Student: The target is a bacterial DUF2283 domain-containing protein: MRLHVAQEADALYLRLDDSKIVESEEVSPGIVLDFNADNQVVGVEFLHLSRRTPSVETEKLVFETVPSVAAR

The starting antibody Fv is: VH: QVQLVQSGAEVKKPGSSVKVSCKASGGNLNDFVFSWVRQAPGQGLEWMGGIVYSDRTTNYAQKFQGRVTITADESSAYMELSSLRSEDTAVYYCATSYKFSSPGTFPYWGQGTLVTVSS VL: DIQMTQSPSTLSASVGDRVTITCRASQNVYTPFAWYQQKPGKAPNLLIYKASILFTGVPSRFSGSGSGTEFTLTISSLQPDDLATYYCQQSYDGITFGQGTKVEVK

The predicted pose of the binder on its target:
């Protein structure tokens, strides 16, 4: 899984796997899904990033996960 | 900002070789595929081949297979065309694409390098 | 090789006109498809990628549509800055460009 910010293009791209992209669809304004030959989503592109979320800091990314329930 | 700066114009004799360089700055080069596209005077665009920067995998158009070699180093990609003919007179562009999101679409182009092949 | 054929080869239009350029692929290329604008002495500029997605900084009067074997570039209201040669390009299997469409002022 790879996350790329293309600041010159004002875009953020999340790639889920390495399979070939054959179809792309803008599912809402500025959100593009990329599909492989098996119709699985393999990428998501957010366009006009600064306009959609003007407070977003593209050089600062926080990853948070829901912790597993551990034995006490 | 991604920028591509190419080496200067060259005049070559038939039968010789030419090597054009393309220096990239800005962005992470491991995210790019570097391609070479030529344009003969008054003609359209012709893709010659490309190199995936991260693993140096090359792919060449069939027309140029055996005459073209594409390589890369820390900051640059190179295209060498051998056995030059007058038909090879053209402007040679380097262009880049993002490997993962749009590997065959070229948002960034060099300024072009004129190669003239004359006797 | 996949062959890309543009029509028309030359188009004369007035400022303000709606301009349509078509590109036909010799076989299905799906949506890995782009349009470029080139002015004399300059490198091409990307306009549209993935058949219909406008590249950043490109004016909204440009739009792309189509998939598979037929694709269309539309300029909703031609401006003087749009006088150029336009190229289509597939990237599904190898990379091939159309022969170009020159847009001129009437």
């Amino acid at each position: 899984m790879r996350l790329h910010v293309a600041q010159e293009a004002d875009a953020l791209y999340l790639r889920l796997d390495d399979s070939k992209i054959v179809e792309s669809e803008e599912v809402s304004p500025g959100i593009v899904l990329d599909f492989n030959a098996d119709n699985q989503v393999v990428g998501v592109e957010f366009l006009h990033l600064s306009r959609r979320t003007p407070s977003v800091e593209t050089e600062k990314l926080v990853f948070e996960t829901v912790p597993s329930v551990a034995a006490r | 900002q991604v920028q591509l700066v190419q080496s200067g114009a060259e005049v070559k004799k038939p039968g010789s070789s030419v090597k054009v360089s393309c220096k990239a700055s800005g962005g992470n080069l491991n995210d790019f595929v570097f391609s070479w596209v030529r344009q003969a005077p008054g003609q359209g665009l012709e893709w010659m081949g490309g190199i995936v920067y991260s693993d140096r995998t090359t792919n060449y158009a069939q027309k140029f297979q055996g005459r073209v070699t594409i390589t890369a180093d820390e900051s640059s990609a190179y295209m060498e065309l051998s056995s030059l003919r007058s038909e090879d007179t053209a402007v040679y562009y380097c262009a880049t694409s993002y490997k993962f999101s749009s590997p065959g679409t070229f948002p960034y182009w060099g300024q072009g390098t004129l190669v003239t092949v004359s006797s | 090789d996949i062959q890309m054929t543009q029509s028309p080869s030359t188009l004369s239009a007035s400022v303000g006109d709606r301009v349509t350029i078509t590109c036909r692929a010799s076989q299905n290329v799906y949506t890995p498809f782009a349009w470029y604008q080139q002015k004399p002495g300059k490198a091409p500029n990307l306009l549209i990628y993935k058949a219909s997605i406008l590249f950043t900084g490109v004016p909204s009067r440009f739009s792309g549509s189509g998939s598979g074997t037929e694709f269309t570039l539309t300029i909703s209201s031609l401006q003087p800055d749009d006088l150029a040669t336009y190229y289509c390009q597939q990237s599904y299997d190898g990379i091939t460009f159309g022969q170009g469409t020159k847009v001129e002022v009437k």

Tutor: All structures and binding outcomes here are computed predictions, and none has been measured.

Student: Numbering each chain sequentially, what happens with VL T31K and VL Y49E together?

Tutor: The pair is predicted to be very harmful. In the starting design, VL Thr31 hydrogen-bonds to the backbone of target Val22 and Ser24, and VL Tyr49, a framework residue, hydrogen-bonds to target Glu45. The variant has no reliable placement. Glutamate could repel Glu45, and lysine may fit poorly against the backbone, but their effects cannot be separated.

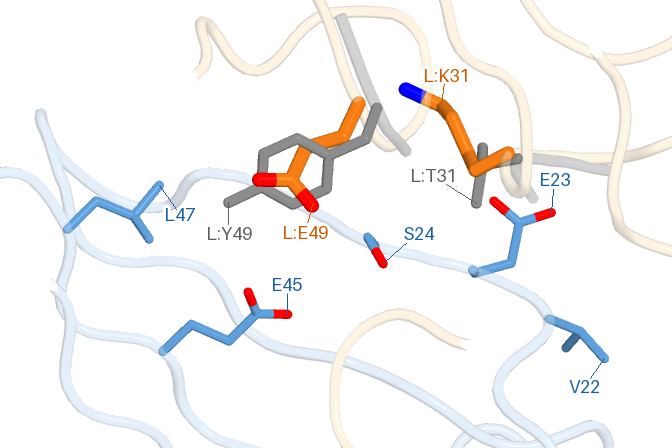
VL T31K and Y49E near target Val22, Ser24 and Glu45, with old side chains gray, new ones orange and target residues blue. The close-ups each come from a single predicted structure, whose polar contacts are dashed; a bond that most other predictions lack is treated as absent in the text.

Student: What about VH S101K, in CDR-H3?

Tutor: It is predicted to be severely harmful. VH Ser101 rests against target Tyr13, and with lysine the complex becomes uncertain. There may be too little room for a long, charged side chain.

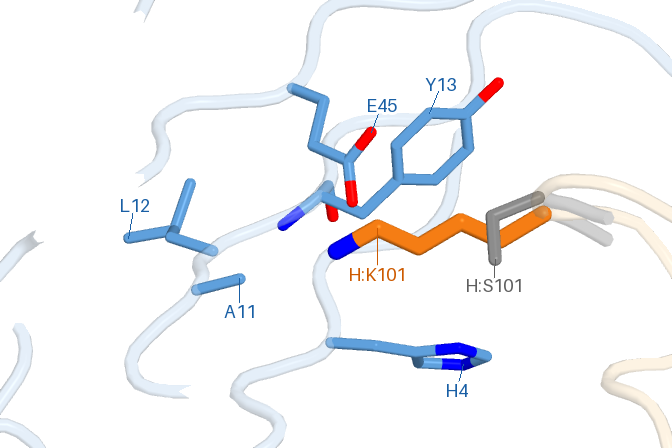
VH S101K laid onto the earlier pose, near target His4, Tyr13 and Glu45.

Student: And VL K50D, in CDR-L2?

Tutor: This charge reversal is predicted to be very harmful. VL Lys50 touches target Ser24 and forms salt bridges with target Asp34 and Glu45. Aspartate gives no dependable binding arrangement, plausibly because attraction to those acids becomes repulsion.

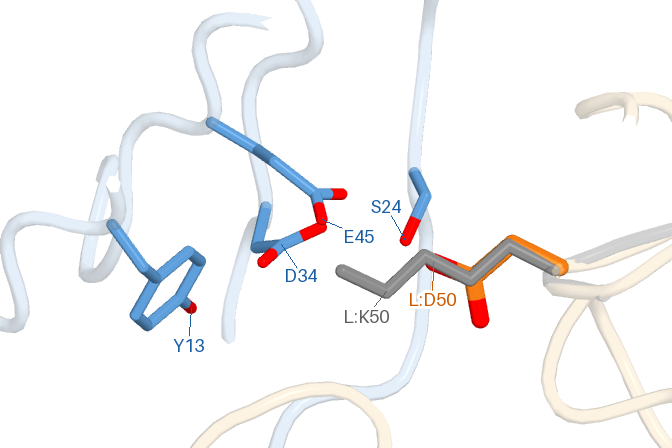
VL K50D laid onto the earlier pose, near target Ser24, Asp34 and Glu45.

Student: How does VH S101T fare?

Tutor: Threonine is predicted to be harmless, with no gain, so it is not kept. It meets target Tyr13 as serine does, although VH Val2 loses a backbone hydrogen bond to target Glu8. The site seems to accept an extra methyl group far more readily than a lysine.

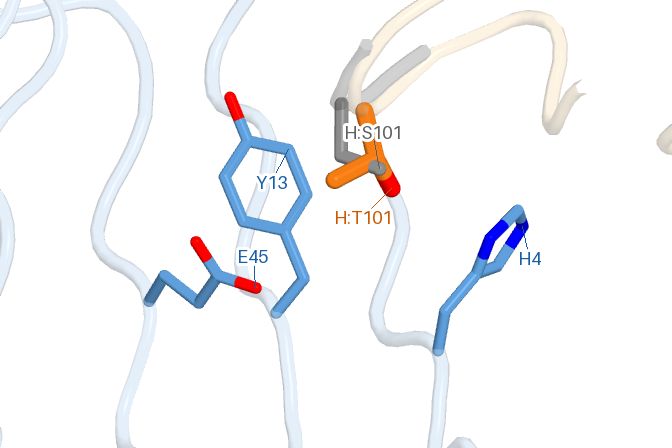
VH S101T with target His4, Tyr13 and Glu45.

Student: What does VL S91D do in CDR-L3?

Tutor: It is predicted to be neutral and is not carried forward. Neither serine nor aspartate makes lasting contact with the target, which probably explains why the added charge matters little.

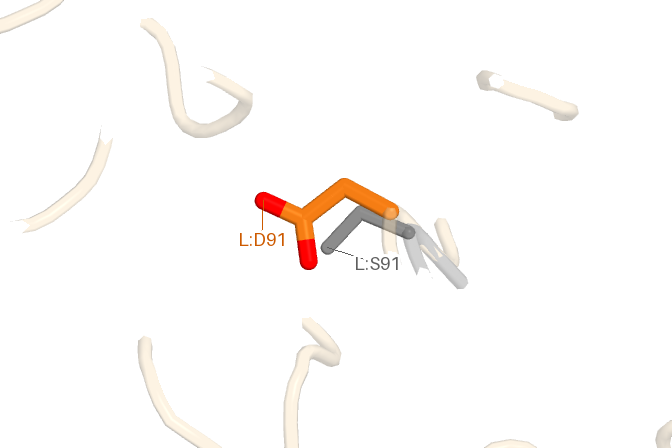
VL S91D, with no target residue close enough to draw.

Student: Suppose VL K50T is combined with VL Y92K?

Tutor: That design is predicted to be highly harmful. VL Lys50 gives up its charge, and VL Tyr92 loses the ring that lies against target Lys20 and Val22. No convincing complex emerges. Lost salt bridges or a new positive charge near Lys20 could be responsible.

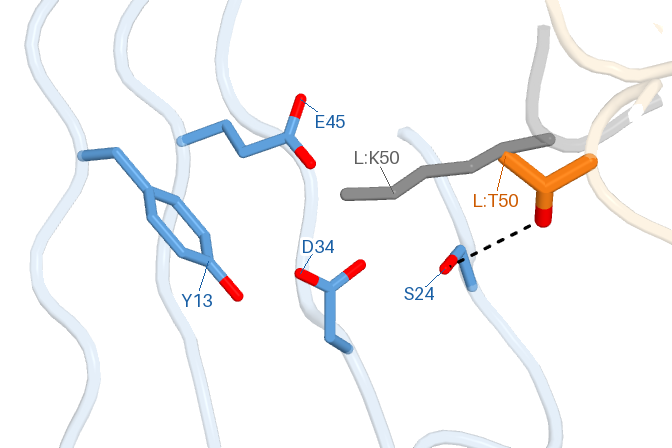
VL K50T with target Ser24, Asp34 and Glu45.

Student: What about VH D31N, in CDR-H1?

Tutor: The prediction is that it is harmless, and the starting design remains the running best. Asparagine keeps aspartate's contact with target His4 and adds a hydrogen bond to it. Elsewhere, VH Phe100 reaches target Tyr13, while VH Val2 loses its bond to target Glu8 and VL Thr56 leaves target Ala9. These shifts may cancel out.

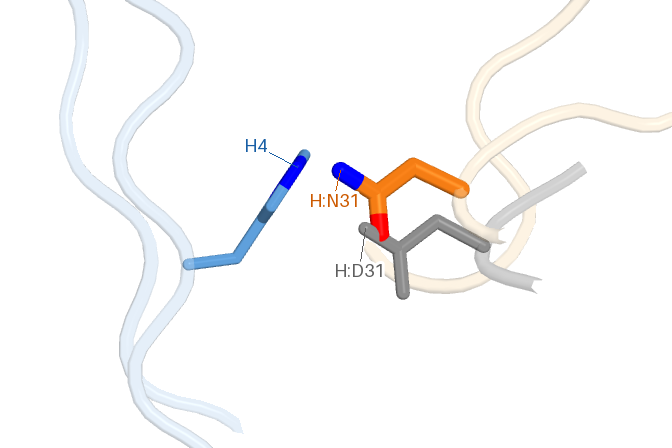
VH D31N beside target His4.

Student: And VL K50T alone?

Tutor: By itself it is predicted to be very harmful, again leaving the placement unresolved. Threonine is short and uncharged, so it cannot replace the salt bridges to target Asp34 and Glu45. Removing lysine is thus enough, even without introducing a negative charge, and the separate effect of VL Y92K stays unknown.

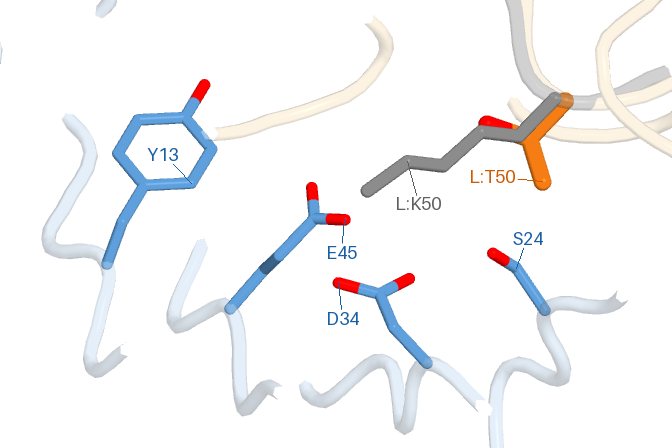
VL K50T near target Tyr13, Ser24, Asp34 and Glu45.

Student: What comes of VL Y30W with VL P32F, in CDR-L1?

Tutor: Together they are predicted to be strongly harmful. VL Tyr30 lies against target Val22 and Glu23, and VL Pro32 also touches Val22. With both enlarged, the model finds no trustworthy fit. Crowding along this target strand is plausible, though neither substitution can be singled out.

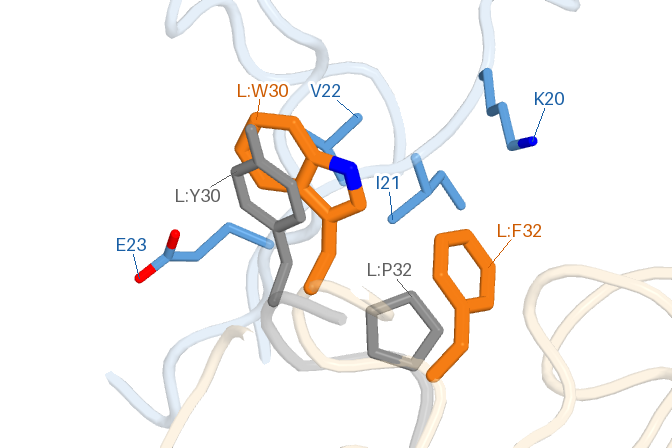
VL Y30W and P32F with target Lys20, Ile21, Val22 and Glu23.

Student: How about VL T56L, in CDR-L2?

Tutor: Leucine is predicted to be helpful, and this design becomes the running best. Threonine touches target Ala9, whereas leucine extends to target Asp10 as well. Its longer nonpolar side chain probably covers more surface, despite the loss of the VH Val2 backbone bond to target Glu8.

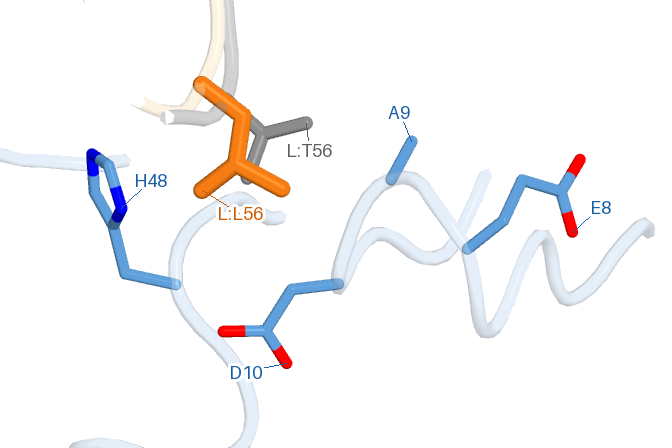
VL T56L with target Glu8, Ala9, Asp10 and His48.

Student: What does VL P32V do on top of that?

Tutor: It is predicted to be helpful and joins VL Leu56 in the running best. Valine touches target Val22 just as proline does, and VH Tyr108 picks up contact with target Glu8. The local contacts do not explain the gain, though valine might fit more snugly or relax the loop.

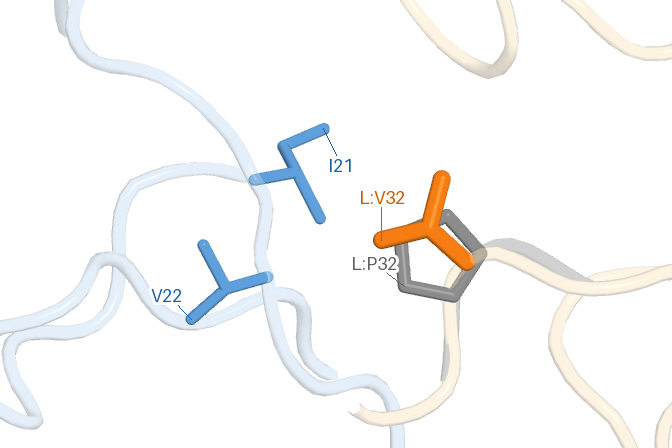
VL P32V beside target Ile21 and Val22.

Student: And VL Y49I together with VL L56M?

Tutor: Against the running best, the combination is predicted to be very harmful. Isoleucine loses tyrosine's hydrogen bond and packing with target Glu45, while methionine retains target Ala9 but not Asp10. VH Tyr108 also leaves target Glu8. New hydrogen bonds from VL Thr31 to target Glu23 and VL Lys50 to target Ser24 do not compensate. I suspect the missing tyrosine, but the blame cannot be divided.

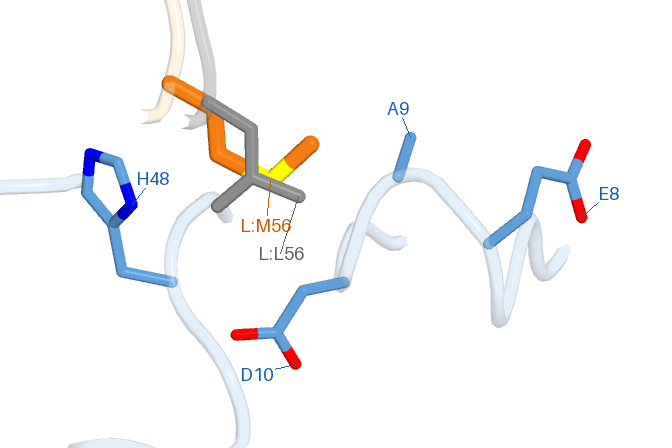
VL L56M with target Glu8, Ala9, Asp10 and His48.

Student: What about VH S97A with VL L56T?

Tutor: This pair is predicted to be harmful. VH position 97, in CDR-H3, has no persistent target contact with either residue. The restored VL threonine only grazes target Ala9 and misses Asp10. That agrees with leucine's earlier benefit, although the alanine could also contribute.

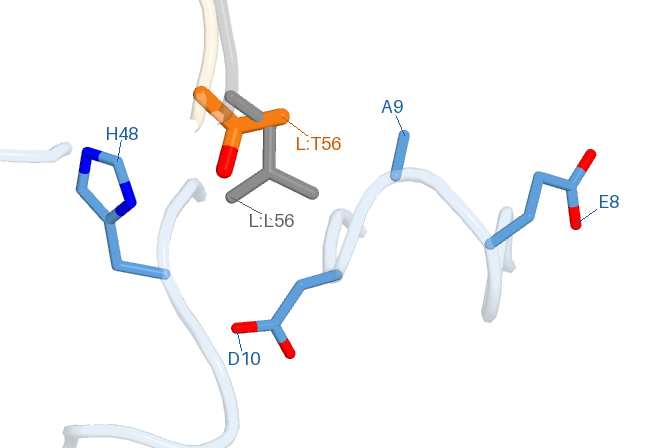
VL L56T near target Ala9 and Asp10.

Student: How do VH K99D and VH F100Y fare together in CDR-H3?

Tutor: They are predicted to be helpful, and both enter the running best. VH position 99 makes no sustained target contact before or after. At VH position 100, phenylalanine lies against target Arg2, whereas tyrosine lies against target His4 and Tyr13, and both keep a backbone hydrogen bond to target Arg15. The ring may be better seated, but this design cannot say which substitution is responsible.

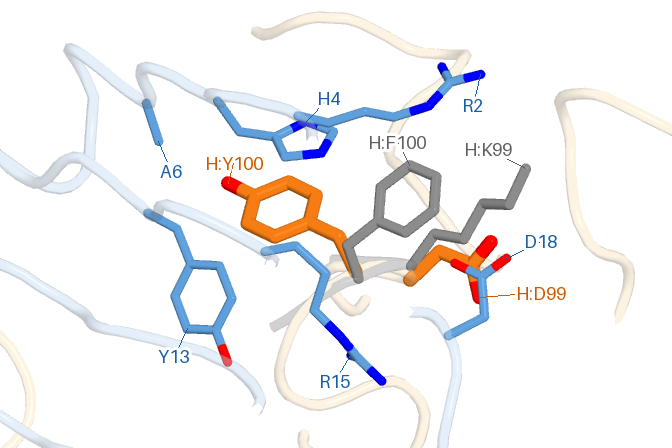
VH K99D and F100Y with target Arg2, His4, Tyr13 and Arg15.

Student: What happens with VL T31V?

Tutor: Valine is predicted to be harmful. It keeps the backbone-to-backbone bond with target Val22 and touches target Glu23 and Ser24, but loses threonine's side-chain hydrogen bonds to the backbone of Val22 and Ser24. Contacts of VH Tyr108 with target Glu8 and VL Ile53 with target Glu26 also disappear. Since the two side chains are similar in shape, the hydroxyl is probably what matters.

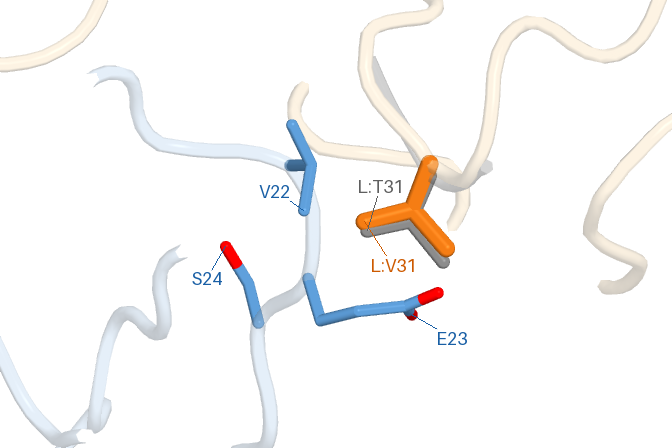
VL T31V with target Val22, Glu23 and Ser24.

Student: And VH Y100F, keeping VH Asp99?

Tutor: The reversion is predicted to be harmful. Phenylalanine retains the contacts with target His4 and Tyr13 and the backbone bond to target Arg15, so these do not explain the loss. Tyrosine is favored alongside VH Asp99, but the aspartate's own contribution remains unknown.

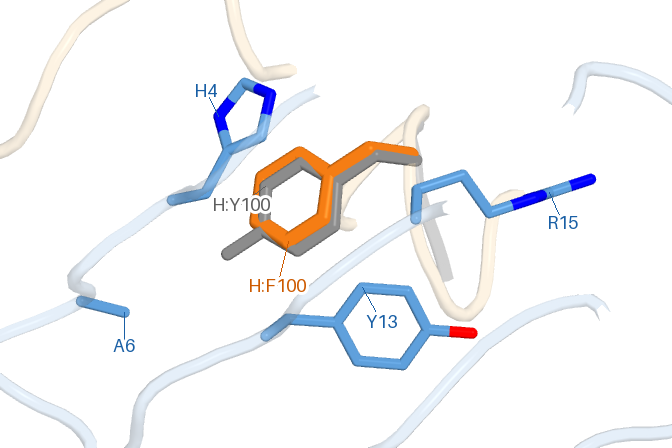
VH Y100F with target His4, Tyr13 and Arg15.

Student: Which design is best overall?

Tutor: It carries VH K99D and F100Y with VL P32V and T56L. Its predicted binding is far better than the starting design's, and its modelled interface is moderately confident.

Its sequence is: VH: QVQLVQSGAEVKKPGSSVKVSCKASGGNLNDFVFSWVRQAPGQGLEWMGGIVYSDRTTNYAQKFQGRVTITADESSAYMELSSLRSEDTAVYYCATSYDYSSPGTFPYWGQGTLVTVSS VL: DIQMTQSPSTLSASVGDRVTITCRASQNVYTVFAWYQQKPGKAPNLLIYKASILFLGVPSRFSGSGSGTEFTLTISSLQPDDLATYYCQQSYDGITFGQGTKVEVK

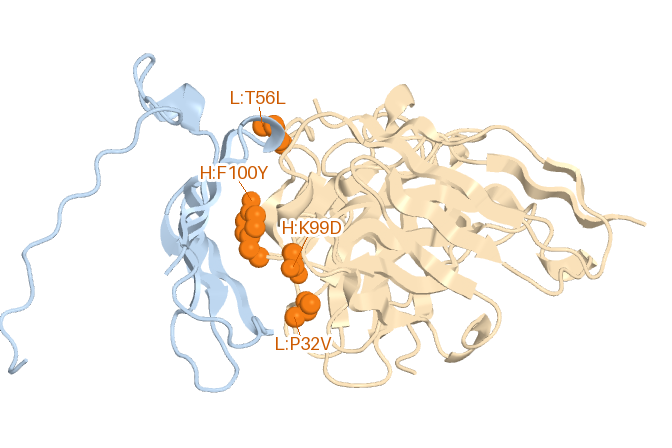
The final complex, with the target pale blue, the binder pale orange and side chains that differ from the start as orange spheres.

Student: So what does this target want from a binder?

Tutor: The predictions favor polar groups matched to the target's acids and backbone: lysine at VL 50 facing target Asp34 and Glu45, and threonine at VL 31 bonding along target Val22 and Ser24. Tyrosines at VL 30, 49 and 92 also carry the interface, though they are only changed in pairs of substitutions.

Around these, the predictions prefer moderately sized nonpolar residues, with valine at VL 32 against target Val22 and leucine at VL 56 over target Ala9 and Asp10. In VH, they favor tyrosine at 100 against target His4 and Tyr13, with a small serine or threonine at 101.

They argue against removing the positive charge at VL 50, dropping the hydroxyl at VL 31 or VH 100, placing lysine at VH 101, and enlarging VL 30 and 32 together.